Designing a minibinder for a cyanobacterial HMA domain

The target is an HMA domain-containing protein from Cyanobacteriota.

Target sequence: MSLQLKVPKLACAACVNTVTKAIRSVDTTAKVEADPKTKIVRIDTQREEAEIKAAIASVGYPAA

Starting binder sequence: SRRERYRMYIRLFEIMSRDRRRGRRAFREMVRDKGLSDDEFNEKAKLLEDQTDVTDFRIKNGSAAAAQEALDEFAALAEEIMEDIN

Predicted starting complex, target first:
Amino acid sequence: MSLQLKVPKLACAACVNTVTKAIRSVDTTAKVEADPKTKIVRIDTQREEAEIKAAIASVGYPAA
Amino acid sequence: SRRERYRMYIRLFEIMSRDRRRGRRAFREMVRDKGLSDDEFNEKAKLLEDQTDVTDFRIKNGSAAAAQEALDEFAALAEEIMEDIN
């Protein structure tokens, strides 16, 4: 399942790493592509969108 | 030095966390000699302000280790911004 989320506070490589780690804490096999310029995060995962959004929010980077 | 820059970035976070206007003013002083347009300044200031919100959140809601990581992320963003300006 492919998800596309807007993460407005995604600003730099360190932020991308934090968000990616949060997603992978829920799904260790997730493929994550994040772009700090567009603030778009694309996730290929078997987990529900709500679970992924909760993980990202828990580290301070809520999806819009 | 690297330690002095890190301390300066953490001080900027502390100011921004307490008072956004004072934090934005402190950042303007840091870059006053770099020739940024108003638009360039506002863009970079917004990045730091958003990261301040993230850092505040993680300090309030996380472990001591998560808080330290958040401070390091703020400093890394600030360093990236300063390198980009030069």

All structures and outcomes described here are predictions from a structural model, unverified by experiment.

Problem 1. How does the starting binder respond to E69->Q and E73->W, both in helix 4?

Solution. The calculation strongly disfavors the pair, so the starting binder remains the working design. Binder E73 rests against target A14 and hydrogen-bonds to target T18 and Y61, while E69 only grazes target K21. The variant has no reliable placement on the target, probably because bulky tryptophan cannot accept hydrogen bonds as glutamate does, although neither substitution is tested alone.

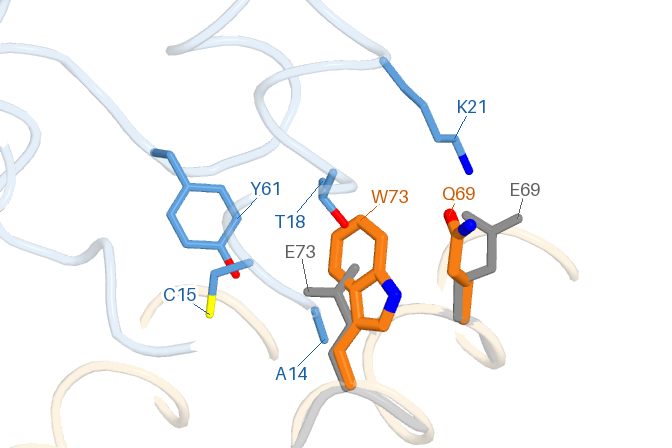
E73->W and E69->Q are overlaid on the earlier pose, with old side chains gray, new ones orange, and target A14, T18, K21 and Y61 blue. Throughout, dashed lines are the polar contacts of just the one model drawn; some don't hold up in repeat predictions, and the text doesn't count them.

Problem 2. What follows from M16->F in helix 1 and L77->F in helix 4?

Solution. Predicted affinity decreases, and both are dropped. Binder M16 makes no lasting contact, but L77 nestles against target loop residues A11 and C12. With both phenylalanines the binding mode becomes uncertain, perhaps because a rigid ring fits that loop less well than leucine.

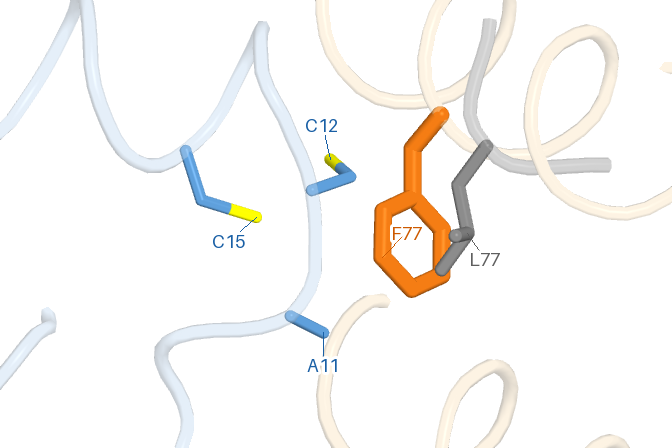
L77->F is shown beside target A11, C12 and C15.

Problem 3. What do V54->I and R58->E do in helix 3?

Solution. Predicted affinity decreases sharply, and the working design stands. Binder V54 sits against target K9, G60 and Y61, and R58 leans on target V59. The model cannot place the variant with confidence. Isoleucine may crowd a snug site, or the shorter, oppositely charged glutamate may fail to replace arginine's packing.

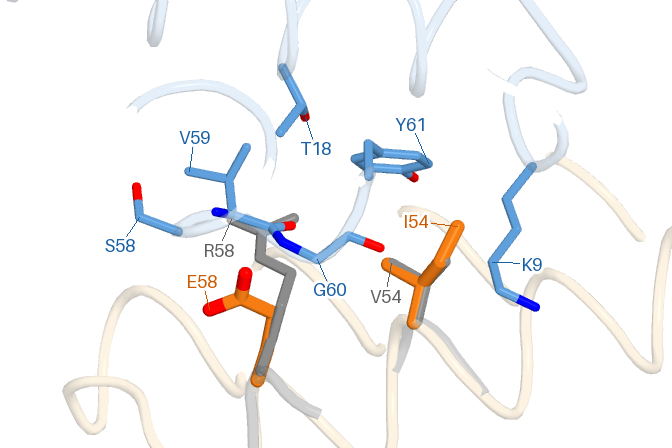
V54->I and R58->E are overlaid on the earlier pose near target K9, V59, G60 and Y61.

Problem 4. How does the single substitution D56->E in helix 3 fare?

Solution. It is favored by the calculation and enters the working design. The side chain keeps its negative charge and grows by one methylene group. Neither version steadily touches the target, so the contacts do not explain the gain.

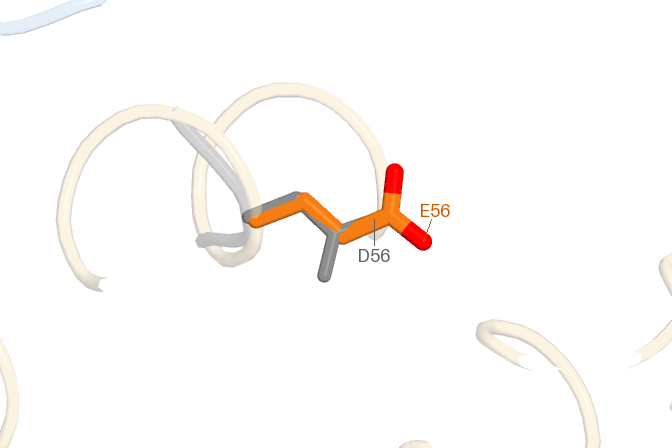
D56->E is shown with no target residue close enough to draw.

Problem 5. What happens when D50->Y and F57->Q in helix 3 accompany L77->K in helix 4?

Solution. The set is heavily disfavored by the calculation and discarded. Binder D50 lies against target K9, F57 covers target S58, V59 and G60, and L77 meets target A11 and C12. No dependable complex emerges afterward. Making two hydrophobic contact residues polar is a plausible cause, as is removing an acid beside a lysine.

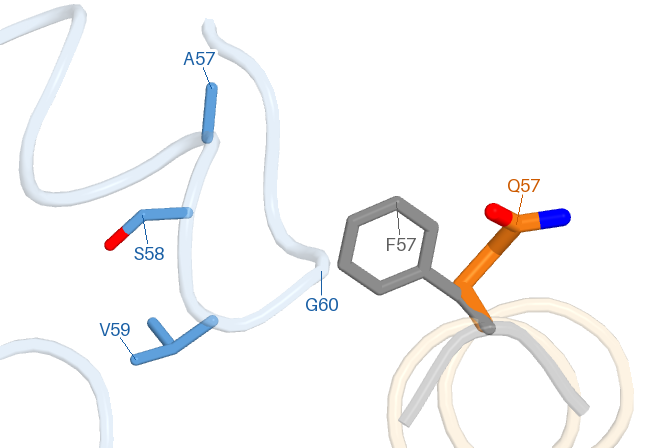
F57->Q is overlaid on the earlier pose beside target A57, S58, V59 and G60.

Problem 6. What is the effect of L47->D in helix 3 with L71->K in helix 4?

Solution. Predicted affinity increases, and both are carried forward. Binder L47 only brushes target A11 and K39, whereas D47 settles against A11 and forms a salt bridge with K39, on a target strand. Binder position 71 has no steady contact either way. The new charge pair may help, but this round cannot separate the substitutions.

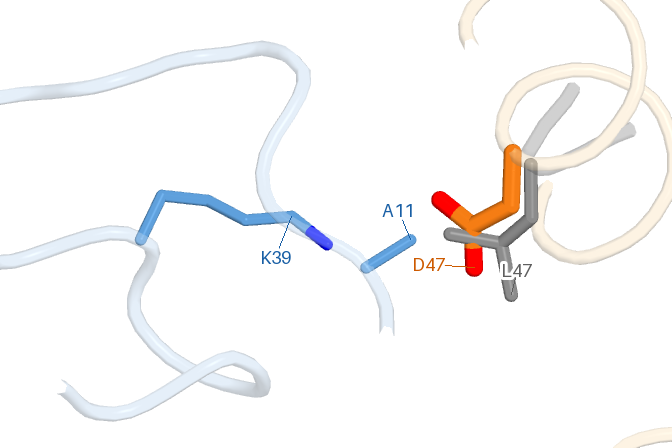
L47->D appears next to target A11 and K39.

Problem 7. How does the calculation treat R21->A and R25->E in helix 2?

Solution. Predicted affinity is essentially unchanged, and neither is kept. These binder positions do not engage the target before or after, which may be why the loss of positive charge matters so little.

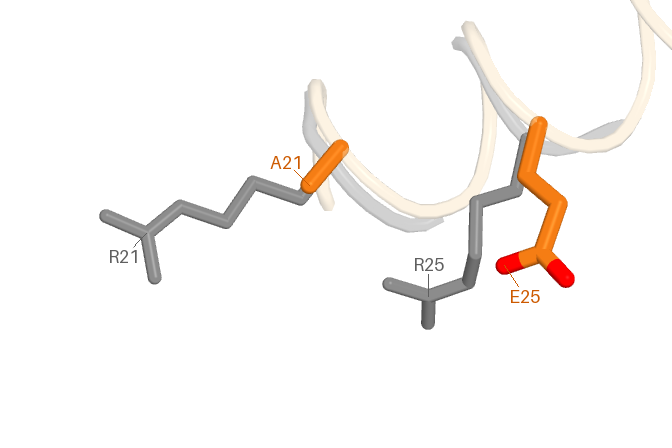
R21->A and R25->E are shown with no target residue nearby.

Problem 8. What does F57->R in helix 3 do by itself?

Solution. It brings a large decrease in predicted affinity, so F57 stays. The binder's phenyl ring lies across target S58, V59 and G60, where a helix runs into a loop, and with arginine no convincing pose is found. Glycine leaves its backbone exposed, so this patch probably suits a flat, nonpolar ring better than a flexible, charged chain.

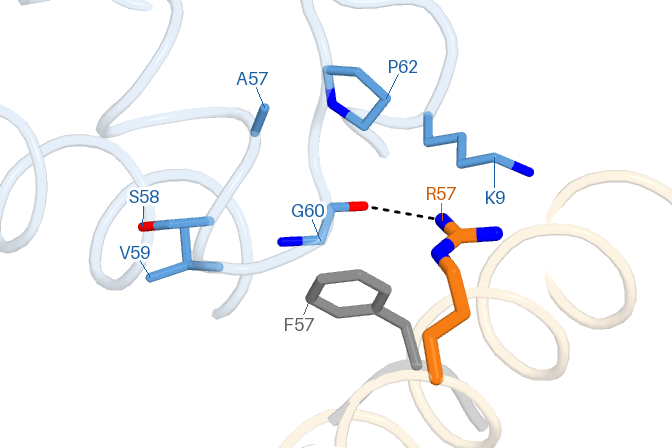
F57->R is drawn with target K9, S58, V59, G60 and P62.

Problem 9. What comes of pairing R25->E in helix 2 with D84->E in helix 4?

Solution. The calculation is about neutral, and the working design stays as it is. Binder position 25 still makes no steady contact. The longer E84 just reaches target K37, apparently too lightly for the opposite charges to matter.

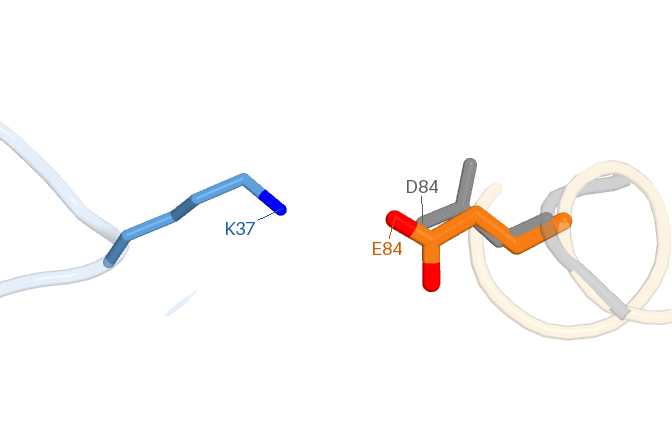
D84->E is shown near target K37.

Problem 10. How do T55->V in helix 3 and A78->M in helix 4 fare?

Solution. The calculation favors them, and both join the working design. Neither position steadily contacts the target in either form, but binder R58 gains a hydrogen bond to the backbone of target V59. The more hydrophobic side chains might adjust how the binder's helices sit together, an indirect effect that cannot be assigned to either one.

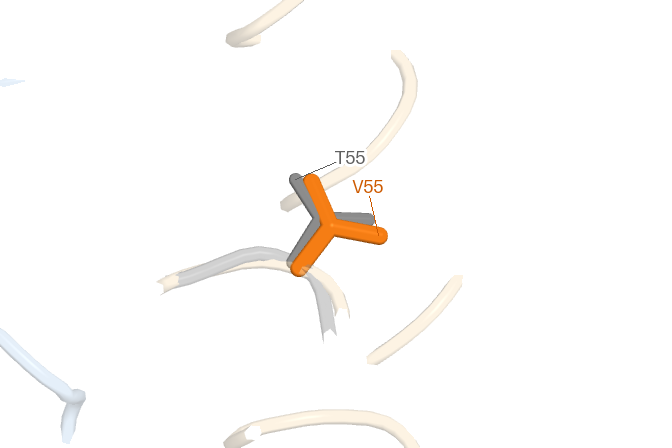
T55->V is shown without any target residue in range.

Problem 11. What results from the neighboring substitutions F57->D and R58->V in helix 3?

Solution. Predicted affinity decreases steeply, and the pair is rejected. Binder F57 spans target S58 through G60, while R58 both presses on target V59 and bonds to its backbone. The variant lacks a trustworthy pose. Aspartate offers no broad nonpolar face and valine's side chain cannot donate a hydrogen bond, so both may contribute.

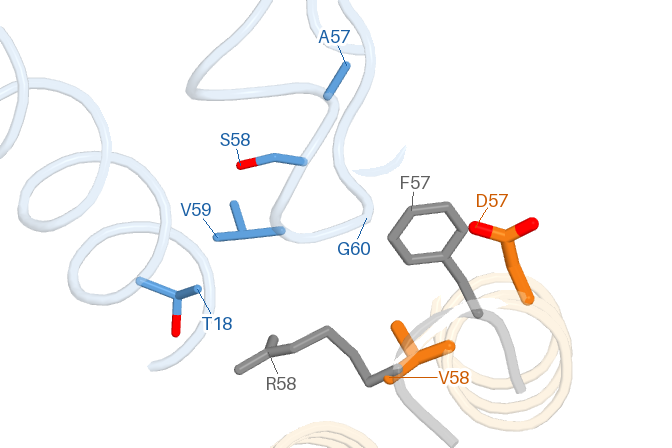
F57->D and R58->V appear with target T18, S58, V59 and G60.

Problem 12. What happens with F57->Q alone?

Solution. It is disfavored by the calculation, and phenylalanine is retained. Glutamine only skims target A57, S58, V59 and G60, whereas the ring packs against the last three. Because glutamine is neutral, unwanted charge seems not to be the whole problem at this position: lost packing probably matters too.

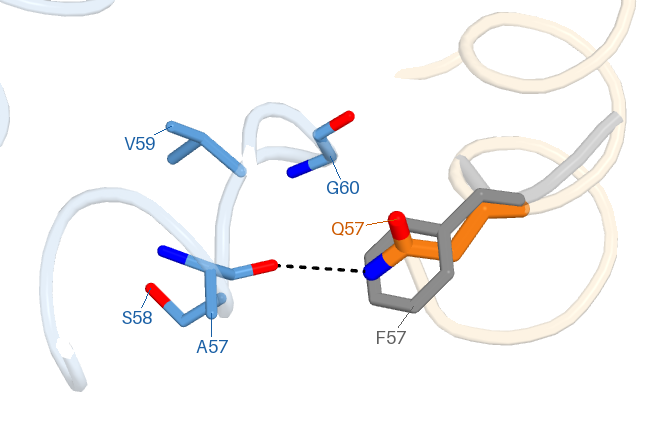
F57->Q is shown facing target A57, S58, V59 and G60.

Problem 13. What is the combined effect of M16->F in helix 1, E49->D in helix 3 and D84->E in helix 4?

Solution. Predicted affinity increases, and all three are adopted. None has a persistent target contact before or after, leaving the gain unexplained. Since F16 is tolerated here, L77->F becomes the likelier cause of the loss in round 2.

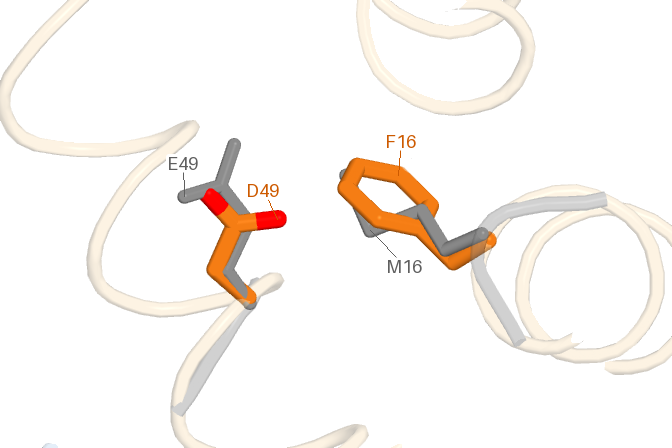
M16->F and E49->D are shown with no target residue close by.

Problem 14. How does the design respond to D47->I and V54->Q in helix 3?

Solution. The calculation strongly disfavors the pair, which is set aside. Binder D47 touches target A11 and pairs with K39, and V54 fits against target K9 and Y61. The variant's position on the target is unresolved. Isoleucine cannot form the salt bridge, and the longer, polar glutamine may be a poor match for valine's small site.

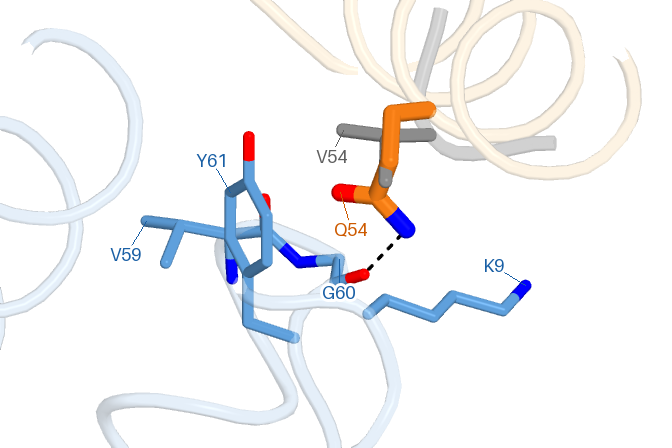
V54->Q is drawn among target K9, V59, G60 and Y61.

Problem 15. What do D47->L and R58->A do in helix 3?

Solution. Predicted affinity decreases greatly, and neither is kept. Leucine removes the charge that pairs with target K39, and alanine removes most of the side chain that lies along target V59. The model finds no reliable arrangement, and this round alone cannot say which loss matters more.

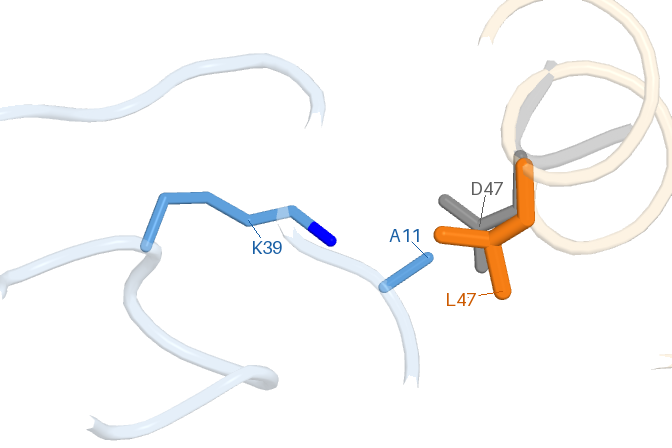
D47->L is overlaid on the earlier pose beside target A11 and K39.

Problem 16. What if D47->L comes with K44->Y, also in helix 3?

Solution. Predicted affinity holds about level, and the working design is unchanged. Binder position 44 has no steady contact with either side chain, while L47 loses the salt bridge and only grazes target A11 and K39. Unless tyrosine compensates, that bridge matters less than round 6 suggests, and R58->A is the likelier source of the loss in round 15.

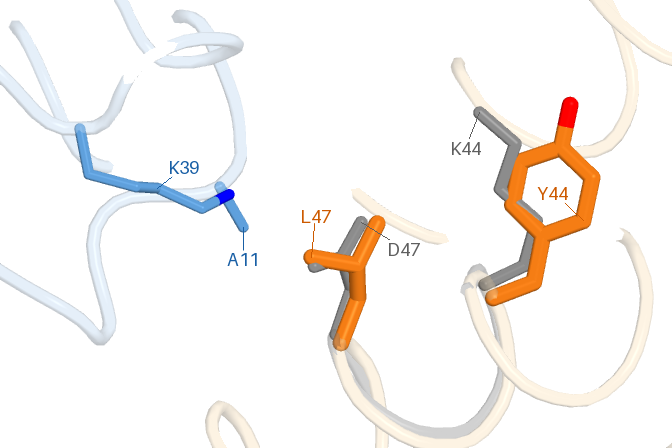
D47->L and K44->Y appear with target A11 and K39.

Problem 17. How do D47->H and F57->I in helix 3 fare alongside L77->M in helix 4?

Solution. They are strongly disfavored by the calculation and dropped. Binder H47 keeps target A11 but loses the bridge to K39, I57 retains only target G60, and M77 retains only target C12. Binder V54 also loses its packing against target K9. The causes are mixed, but hydrophobicity alone seems insufficient to preserve the contacts at 57 and 77.

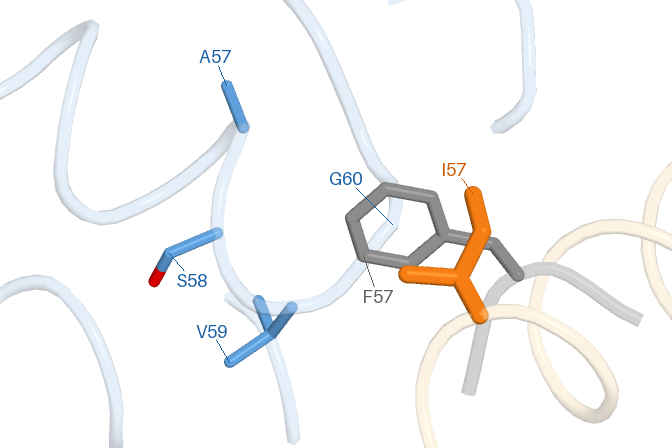
F57->I is shown beside target A57, S58, V59 and G60.

Problem 18. What follows from L77->I alone in helix 4?

Solution. Predicted affinity decreases sharply, so leucine stays. Isoleucine still meets target A11 and C12, yet binder R58, on helix 3, loses its contact with target V59. Isoleucine branches closer to the backbone than leucine, which may shift the binder enough to disturb another part of the interface.

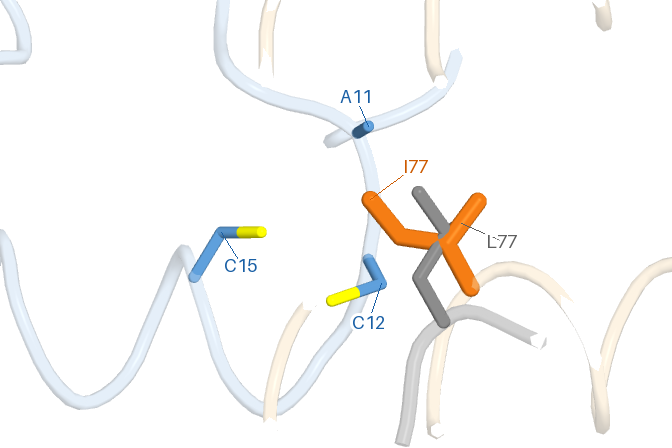
L77->I is drawn next to target A11, C12 and C15.

Problem 19. What happens with Q51->Y and F57->N in helix 3 plus E80->I in helix 4?

Solution. The calculation disfavors the set by a wide margin, and it is not adopted. Binder Q51 hydrogen-bonds to target Y61, F57 covers target S58 through G60, and E80 rests on target C12 while bonding to the backbone of A13. The variant cannot be confidently positioned. Losing the ring probably hurts, as in earlier rounds, so the separate importance of Q51 and E80 remains unknown.

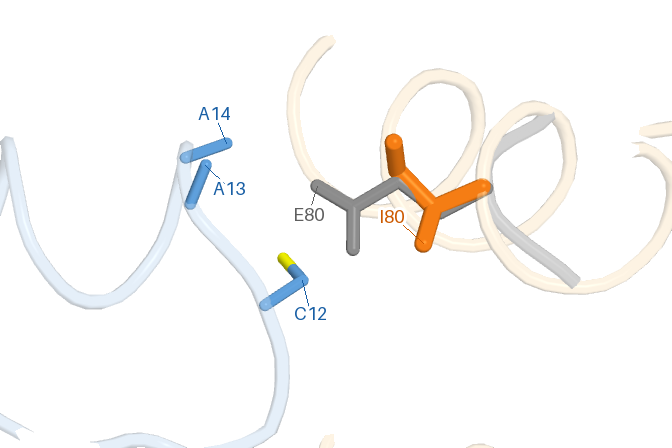
E80->I is overlaid on the earlier pose near target C12, A13 and A14.

The best design overall is the working design from round 13, which the calculation strongly favors over the start and places on the target with confidence. It carries M16->F, L47->D, E49->D, T55->V, D56->E, L71->K, A78->M and D84->E.

Final binder sequence: SRRERYRMYIRLFEIFSRDRRRGRRAFREMVRDKGLSDDEFNEKAKDLDDQTDVVEFRIKNGSAAAAQEAKDEFAALMEEIMEEIN

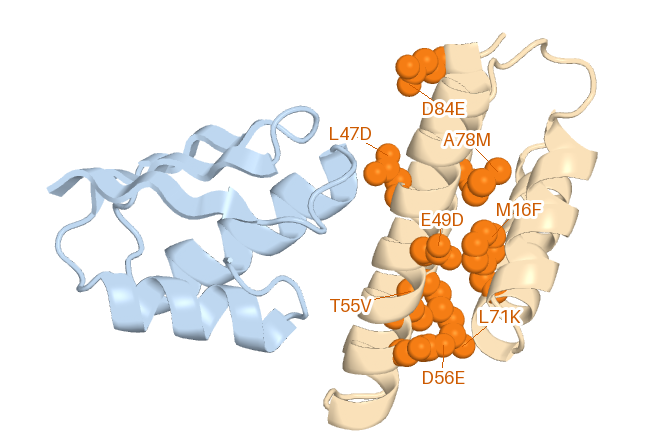
The final complex shows the target in pale blue and the binder in pale orange, with side chains that differ from the start as orange spheres.

The predictions favor a binder whose helices 3 and 4 present closely fitted side chains. The clearest preferences are phenylalanine at 57, over target S58, V59 and G60, and leucine at 77, against target A11 and C12. Evidence from combined substitutions also supports a compact valine at 54 by target K9 and Y61, a long arginine at 58 along target V59, and a glutamate at 73 that hydrogen-bonds to target T18 and Y61.

Around these, the favored design places acids at 50 and 53 by target K9, glutamine at 51 by target Y61, and glutamate at 80 by target C12 and A13, though none is tested alone. Aspartate at 47 complements target K39 but appears dispensable. The predictions argue against polar or charged replacements at 57, against reshaping 77 even to isoleucine and, less certainly, against enlarging 54 or 73 or shortening 58. Every favored round leaves those side chains intact and changes only the edge of the interface or positions outside it.